# Side-chain swaps in a minibinder against a FimD/PapC domain

The target was a FimD/PapC C-terminal domain-containing protein from Escherichia coli, and the sequence used may represent just one domain of it.

Target sequence: MLNITAANGKSIPFAAEVYQGEVMIGSMGQGGQAFVRGINDSGELIVRWYENNQTIDCKLHYQFPAQPQTLGSTNTLLLNNLTCQVANH

Starting minibinder, 72 residues: SKELEKIITKIAKELIEQNKKEVFKGGRTPKAVYNLAVYVLIEVAKRLGIDPEKDGYLITEILFIVRDLLNN

Backbone model:
């Protein structure tokens, strides 16, 4: 699970798509929570949604630590405090 | 589970068939596909009693199933 916010302060909508390259690996849930599968240890992601007939791409970089946190007893990996930057397009 | 995945797939197929004509009447754009996928996701979650705040992993799994159905 990733906690993601947009640097411009806008709310990322529910079900916004999370891309690793051209492959959707997950989606945004409530409260800035993103659930993903097949994520690498580090890299770049794009959070994508549609607003006013425009595609919004919000880019972030991430790095899991060597000892990643887990979400409770679920063994789900957790990464907090990620911020994405909306592309100027 | 495989049983839950089959139930999700059945409901999602039905909802896609019922709504695709209206949703795609202006064209099969990426926005239209996204809008239909989100609608189907929300309706599947409602029917199965899945809470988006507690079951975010299941919500993402439903979205994967719906996206595969729309791309195939």
């Amino acid at each position: 699970m990733l906690n993601i916010t947009a640097a411009n302060g806008k709310s990322i909508p529910f079900a916004a798509e999370v891309y690793q390259g051209e492959v959707m690996i997950g989606s945004m849930g409530q409260g800035g929570q993103a659930f993903v599968r097949g994520i690498n240890d580090s890299g770049e992601l794009i959070v994508r949604w549609y607003e006013n007939n425009q595609t919004i791409d919000c880019k972030l970089h991430y790095q899991f630590p060597a000892q990643p946190q887990t979400l409770g007893s679920t063994n789900t990996l957790l990464l907090n405090n990620l911020t994405c930057q909306v592309a100027n397009h | 589970s495989k049983e839950l995945e089959k139930i999700i797939t059945k409901i999602a197929k039905e909802l896609i068939e019922q709504n695709k004509k209206e949703v795609f009447k202006g064209g099969r754009t990426p926005k239209a596909v996204y809008n239909l996928a989100v609608y189907v996701l929300i309706e599947v979650a409602k029917r199965l009693g899945i809470d988006p705040e507690k079951d975010g992993y299941l919500i993402t799994e439903i979205l994967f199933i719906v996206r595969d159905l729309l791309n195939n």

The site spanned several strands and nearby loops of the target, including Phe14, the stretch from Met24 to Ser27, Phe35, Arg37 and Tyr50. The binder faced it with helices 2 and 3 and the loop between them. All structures and binding effects here were computed, and confirming them would take experiments.

Each round applied one or two swaps to the baseline, the best design up to that point. Swaps were carried forward only when the variant replaced the baseline.

## Round 1: Y34F and R67Y

Binder Tyr34, in helix 2, rested against target Tyr50, while Arg67, in helix 3, grazed target Tyr19 and Met24. With both swapped, the design was less likely to bind, by the model. No reliable pose emerged, so the cost of losing the tyrosine hydroxyl could not be separated from that of losing the arginine.

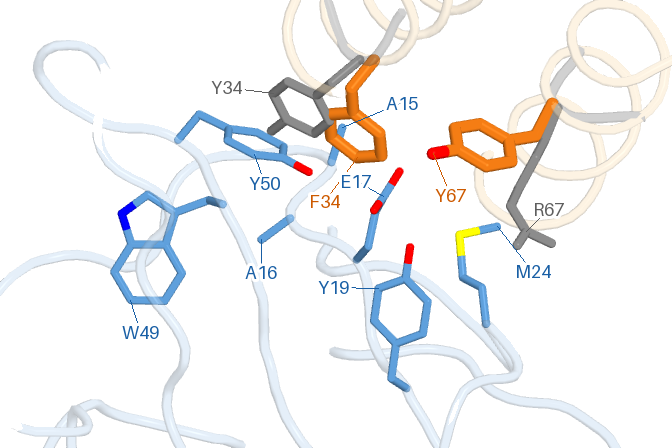
Y34F and R67Y near target Tyr50, Tyr19 and Met24, with the variant laid onto the earlier pose, old side chains gray, new ones orange and target residues blue. In every panel, a dashed line is a polar contact in that particular model; the description keeps to bonds found in a majority of the models.

## Round 2: L41F and E53D

The binder's Leu41, in helix 2, lay against target Phe14, and its loop residue Glu53 against target Gln30. Predicted affinity fell. The variant could not be placed with confidence, leaving open whether the bulkier ring or the shorter acid was responsible.

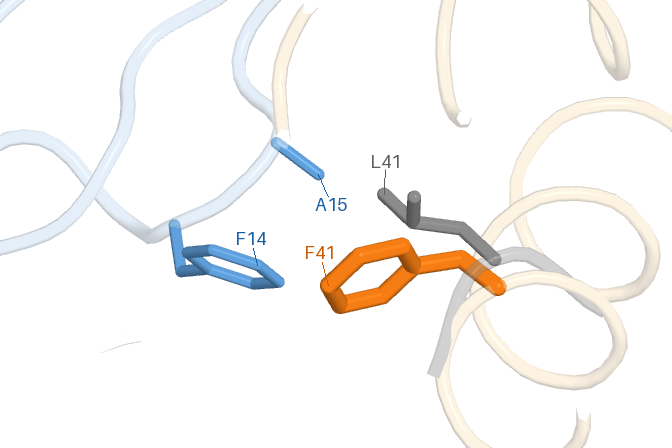
L41F beside target Phe14 and Ala15.

## Round 3: Y34K and I59V

These swaps replaced binder Tyr34, which contacted target Tyr50, and Ile59 of helix 3, which contacted target Phe14. The pair was predicted to be damaging, and again the binding geometry was uncertain. Giving up an aromatic ring and trimming an aliphatic side chain may both have reduced nonpolar contact.

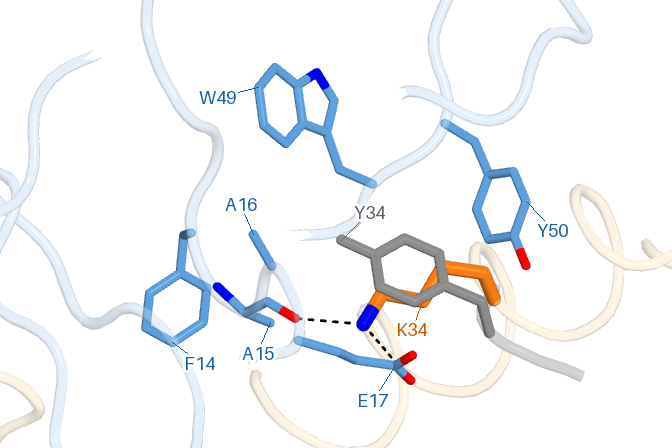
Y34K with target Ala15, Trp49 and Tyr50.

## Round 4: K31Q and A37R

In helix 2, binder Lys31 leaned on target Tyr50 and hydrogen-bonded to Asn53, while binder Ala37 had no consistent partner. Predicted affinity rose, and this variant became the baseline.

Gln31 kept the Tyr50 contact and hydrogen-bonded to the target backbone from Tyr50 through Asn53. An amide can both donate and accept hydrogen bonds, which probably suited this turn. The binder's new Arg37 formed a salt bridge with target Glu17, and its Tyr57 reached target Thr76. Either swap could have supplied the gain.

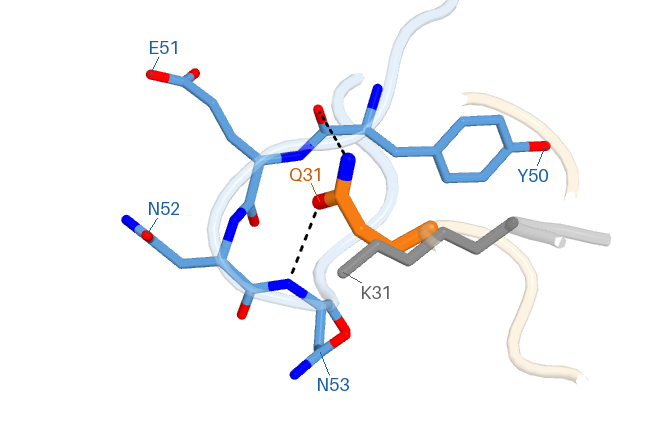
K31Q at target Tyr50, Glu51, Asn52 and Asn53.

## Round 5: V38A and F64W

Binder Val38, in helix 2, brushed target Ala15, and Phe64, in helix 3, covered target Met24 and Ile25. By the model, the variant was less likely to bind. Ala38 made no lasting contact, while Trp64 kept both partners and added target Arg37. Any benefit from the larger ring was apparently outweighed by its own fit or by the shortening at position 38.

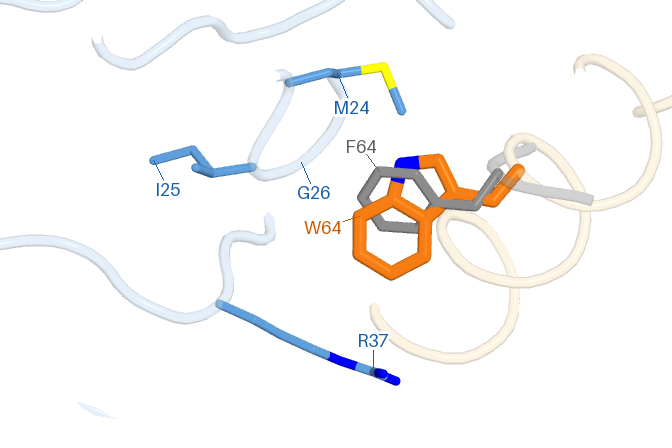
F64W against target Met24, Ile25 and Arg37.

## Round 6: V38K and L63I

Binder Val38 had only its slight contact with target Ala15, and Leu63, in helix 3, sat on target Met24. The combination was predicted to be advantageous and was carried forward.

Lys38 lay along target Phe14 and Ala15, plausibly using its long hydrocarbon stem as a packing surface. Ile63 met target Ser27 and Phe35, while binder Arg37 picked up Met24 and Tyr34 picked up Ala15. Binder Leu41 and Pro52 lost their packing on Phe14. The interface had rearranged, and neither swap could be credited alone.

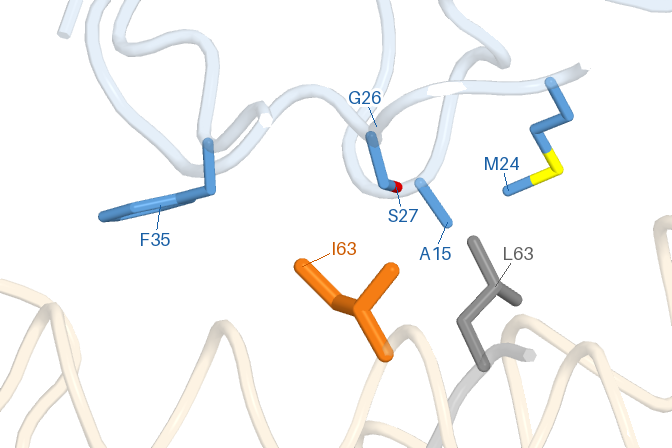
L63I among target Met24, Ser27 and Phe35.

## Round 7: Q31N and E61R

Binder Gln31 touched target Tyr50 and bonded to the Asn53 backbone, and Glu61, in helix 3, formed a salt bridge with target Arg37. The swaps lowered predicted affinity. The shorter Asn31 still contacted Tyr50 and bonded to Asn53, though no longer to its backbone. Arg61 had no steady partner, probably because it put a positive charge near the target's arginine.

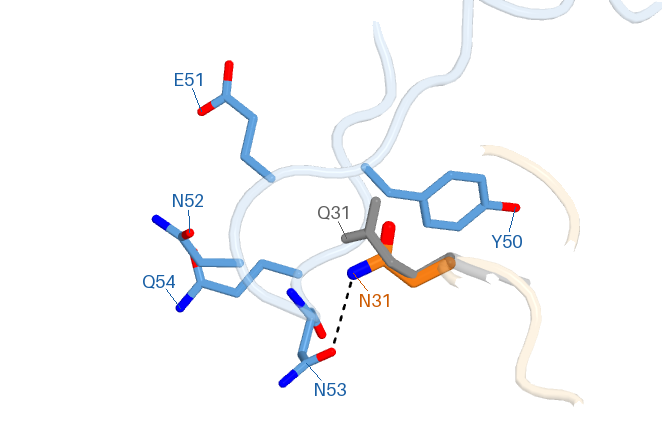
Q31N beside target Tyr50 and Asn53.

## Round 8: P52S

Pro52, in the binder's loop, skimmed target Gln33 and Phe35. Serine was predicted to be tolerated, with essentially no change, so the baseline stayed. Ser52 settled against Phe35 and binder Leu41 regained target Phe14. The loop did not seem to need proline's rigidity here.

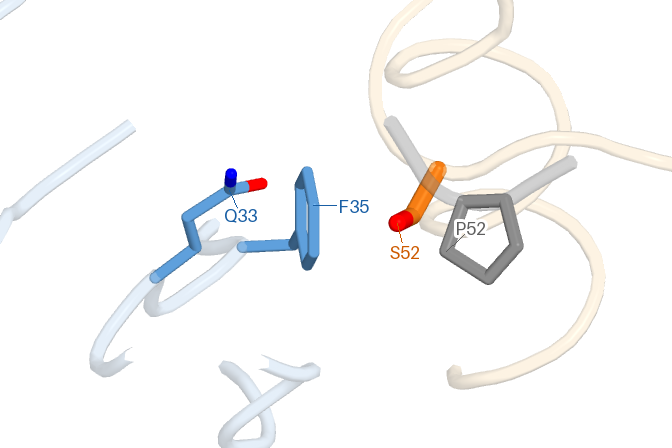
P52S near target Gln33 and Phe35.

## Round 9: Q31Y and K38V

Binder Gln31 engaged target Tyr50 and the Asn53 backbone, while Lys38 lay on target Phe14 and Ala15. Predicted affinity fell sharply. Tyr31 touched Tyr50 and Asn53 without the hydrogen bond, and Val38 scarcely reached Ala15. Binder Ile59 and Ile63 also came off target Phe35, suggesting that changes in helix 2 had disturbed the seating of helix 3.

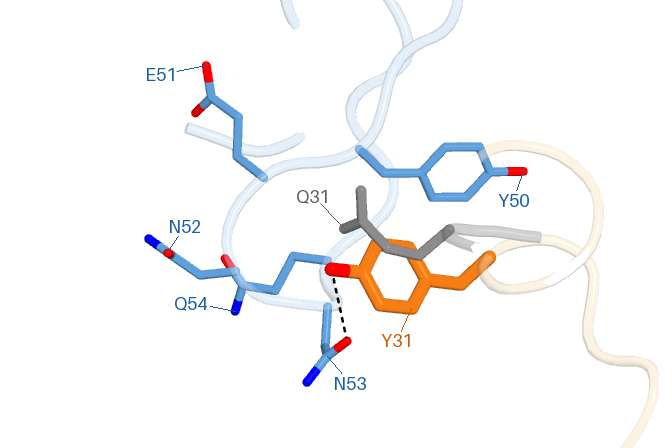
Q31Y with target Tyr50, Asn52 and Asn53.

## Round 10: E61R and R67Y

Binder Glu61 paired with target Arg37, and binder Arg67 both rested on target Met24 and bonded to its backbone. This variant was less likely to bind, by the model. Arg61 again found no partner, and Tyr67 retained only the packing on Met24. Each swap removed a polar interaction, so both may have contributed.

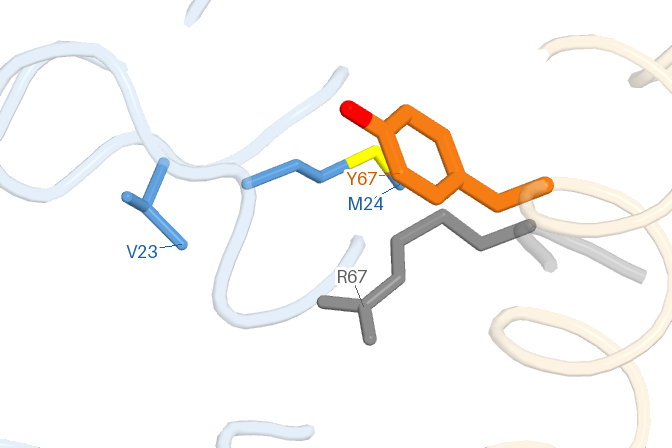
R67Y beside target Val23 and Met24.

## Round 11: L41T and F64K

Binder Leu41 lightly touched target Phe14, Ala15 and Ser27, while Phe64 pressed on target Ile25 and Arg37. The change was predicted to be damaging. Thr41 only grazed Phe14, and Lys64 only grazed Met24 and Ile25. Binder Gln31 gained backbone hydrogen bonds, but the lost nonpolar surface, and perhaps a lysine near the target's Arg37, seemed to matter more.

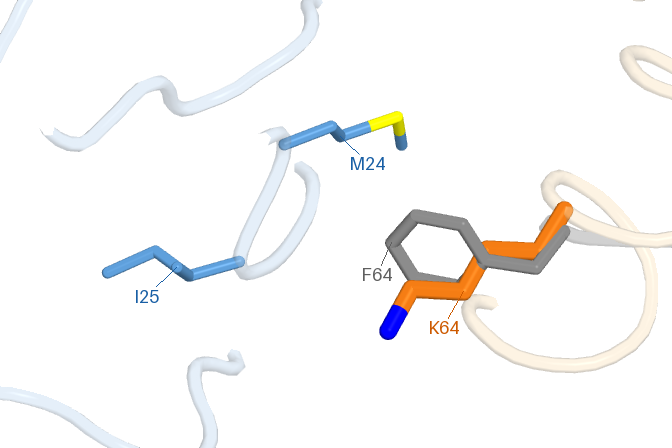
F64K near target Met24 and Ile25, with the old binder laid onto the new pose.

## Round 12: R37G and I63M

The binder's Arg37 formed a salt bridge with target Glu17 and lay on Met24, and its Ile63 contacted target Ser27 and Phe35. Predicted affinity held about level, and the baseline was retained.

Gly37 made no steady contact, but Met63 spread across target Ala15, Glu17, Met24 and Ser27. The flexible methionine may have compensated by covering surface that the arginine had vacated. The Glu17 salt bridge thus appeared dispensable in this combination.

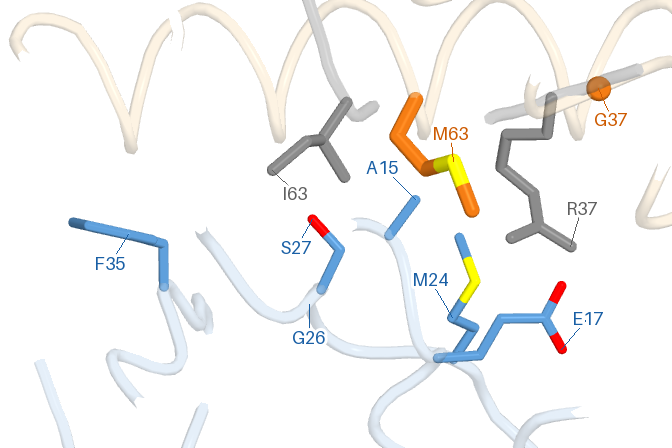
I63M and R37G with target Ala15, Glu17, Met24, Ser27 and Phe35.

## Round 13: K38F and R67I

Binder Lys38 ran along target Phe14 and Ala15, and Arg67 held target Met24 through packing and a backbone hydrogen bond. By the model, the variant was far less likely to bind.

Phe38 kept the same partners, while Ile67 touched Met24 but had no side-chain donor for the bond. The binder also lost contacts from Tyr34 to Ala15, Arg37 to Met24 and Ile59 to Phe35. A rigid ring at position 38 may have shifted the helices, though its effect was not isolated.

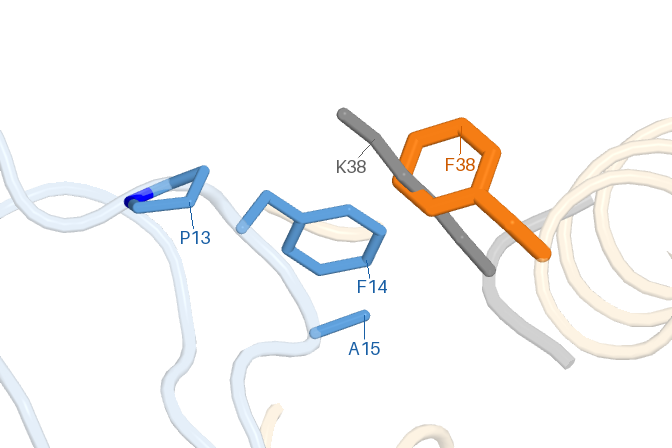
K38F against target Pro13, Phe14 and Ala15.

## Round 14: R37P

Binder Arg37 contacted target Glu17 and Met24 from within helix 2. Proline there was predicted to be severely damaging, and no dependable pose was found. Since glycine had been tolerated alongside Met63, losing the arginine was probably only part of the cause. Proline lacks the backbone NH needed inside a helix and likely distorted it.

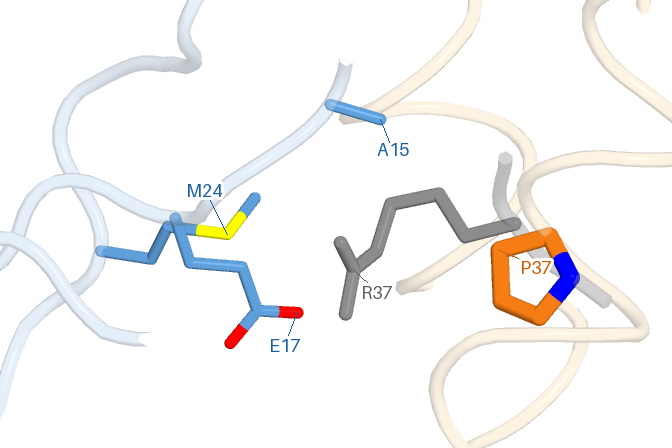
R37P near target Ala15, Glu17 and Met24.

## Round 15: E61Q and I63L

Binder Glu61 was paired with target Arg37, and Ile63 lay on target Ser27 and Phe35. Predicted affinity dropped. Neutral Gln61 made only glancing contact with the arginine, while Leu63 moved toward Met24 and Gly26. Both it and binder Ile59 lost Phe35. The missing salt bridge and the looser hold on that ring were both plausible causes.

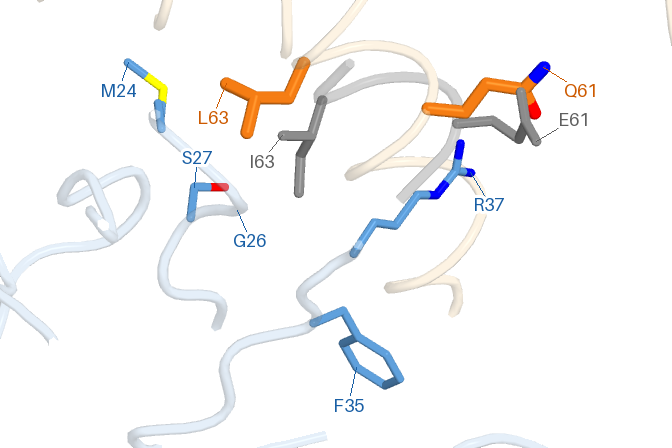
I63L and E61Q with target Met24, Ser27, Phe35 and Arg37.

## Round 16: P30V

Binder Pro30, at the start of helix 2, sat against target Tyr50. This single swap produced a large fall in predicted affinity. Val30 still touched Tyr50, but binder Tyr34 lost its hydrogen bond to the target Phe14 backbone, and binder Arg37 lost packing on Glu17 and Met24. Proline suits the first turn of a helix and may have been setting the position of the residues that followed.

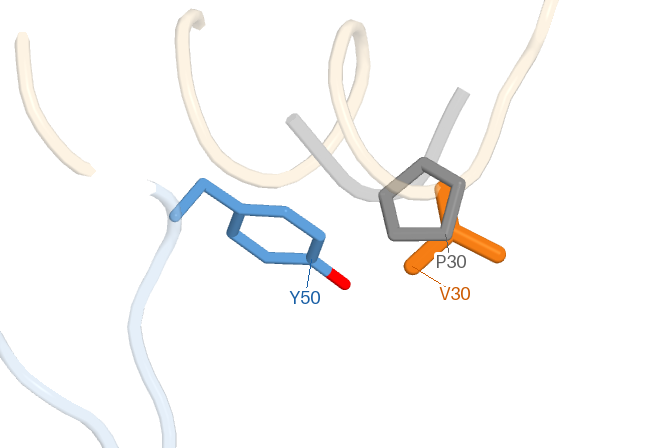
P30V against target Tyr50.

## Round 17: G56P

Binder Gly56, at the start of helix 3, had only a faint contact with target Phe35. Proline made the design more likely to bind, by the model, and entered the baseline.

Pro56 nestled against target Phe35 and Leu71, while binder Pro52 gained Phe35 and Leu41 regained Phe14. The ring supplied nonpolar surface that glycine lacked and probably stiffened the start of the helix, where proline is accommodated far more easily than in the middle.

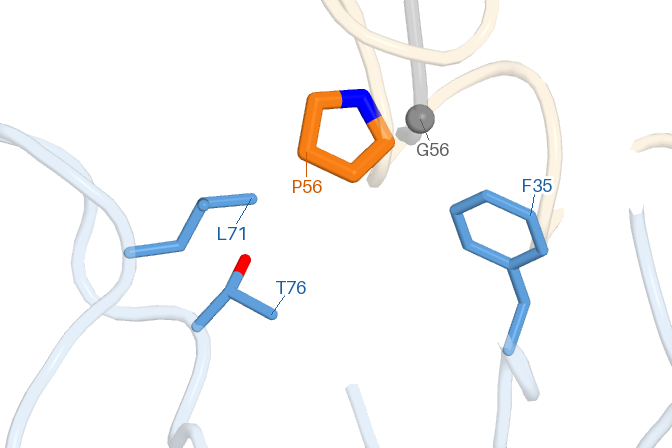
G56P with target Phe35, Leu71 and Thr76.

## Round 18: Y34V and I63N

Binder Tyr34 bonded to the target Phe14 backbone and contacted Ala15 and Tyr50, while Ile63 covered target Gly26, Ser27 and Phe35. The pair was predicted to be highly damaging, and the model settled on no convincing pose. Valine lacked the tyrosine's reach and hydroxyl, and asparagine put a polar group where nonpolar side chains had packed, so either could have undermined the interface.

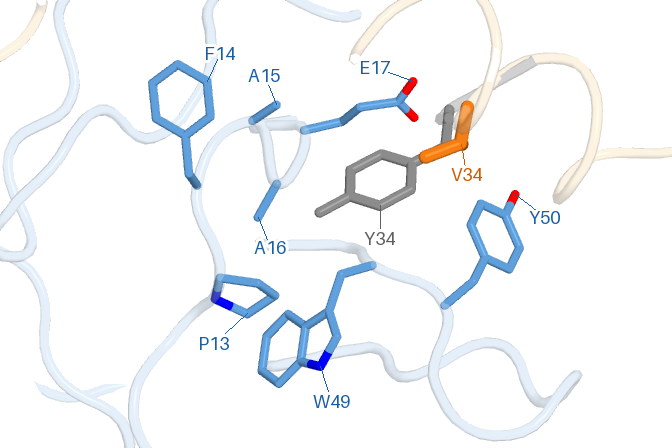
Y34V near target Phe14, Ala15, Trp49 and Tyr50.

## Round 19: I42L and P52S

Binder Ile42, in helix 2, touched target Phe14, and loop residue Pro52 touched target Phe35. Predicted affinity rose, and both swaps were kept.

Leu42 and Ser52 retained those partners. Binder Tyr34 gained target Trp49, while binder Arg37 lost its salt bridge with Glu17. The contacts did not clearly explain the gain. P52S alone had been neutral, which hinted at leucine and its greater helix preference, but that comparison predated Pro56.

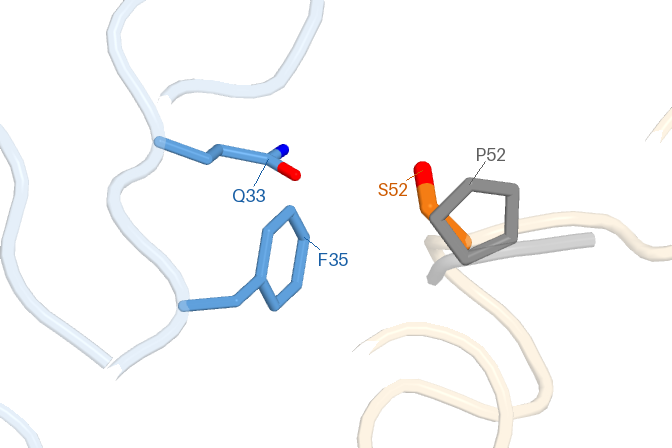
P52S beside target Gln33 and Phe35.

## The resulting design

The round 19 variant was the best overall, carrying K31Q, A37R, V38K, I42L, P52S, G56P and L63I. It was far more likely to bind than the starting design, by the model, and its interface was predicted with confidence.

Final sequence: SKELEKIITKIAKELIEQNKKEVFKGGRTPQAVYNLRKYVLLEVAKRLGIDSEKDPYLITEIIFIVRDLLNN

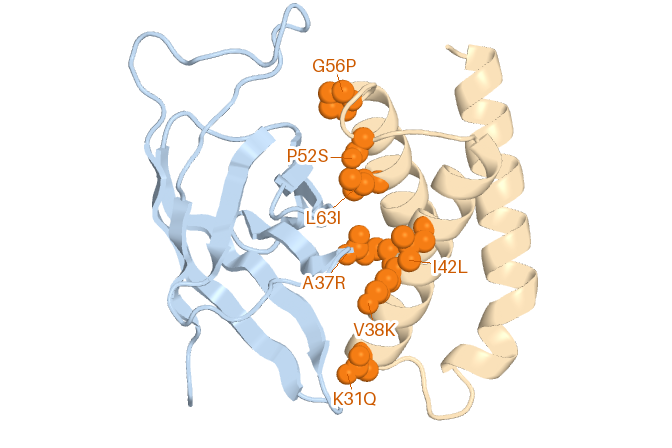
The final complex, with the target pale blue, the binder pale orange and side chains that differ from the start as orange spheres.

## What the predictions favor against this target

Around target Tyr50, the predictions favored binder Pro30 to start helix 2 and Gln31 to hydrogen-bond with the neighboring target backbone. Binder Tyr34 linked this region to the Phe14 backbone, and every variant that replaced it lost a reliable pose, though each carried a second swap. Target Phe14 was best served by the long stem of Lys38 and by leucines at binder positions 41 and 42. Binder Arg37 ended up hydrogen-bonded to target Ser27 and the Ala15 backbone, but seemed replaceable when Met63 covered nearby surface.

On helix 3, the predictions favored nonpolar cover for target Phe35 from binder Pro56, Ile59 and Ile63, with Phe64 over target Ile25. They also favored an acid at binder position 61 facing target Arg37, and Arg67 to bond with the Met24 backbone.

The clearest things to avoid were proline inside helix 2 and replacing Pro30 with valine. Paired swaps also argued against removing or reversing the charge at position 61, putting polar side chains at 63 or 64, and using short or aromatic residues at 31 and 38.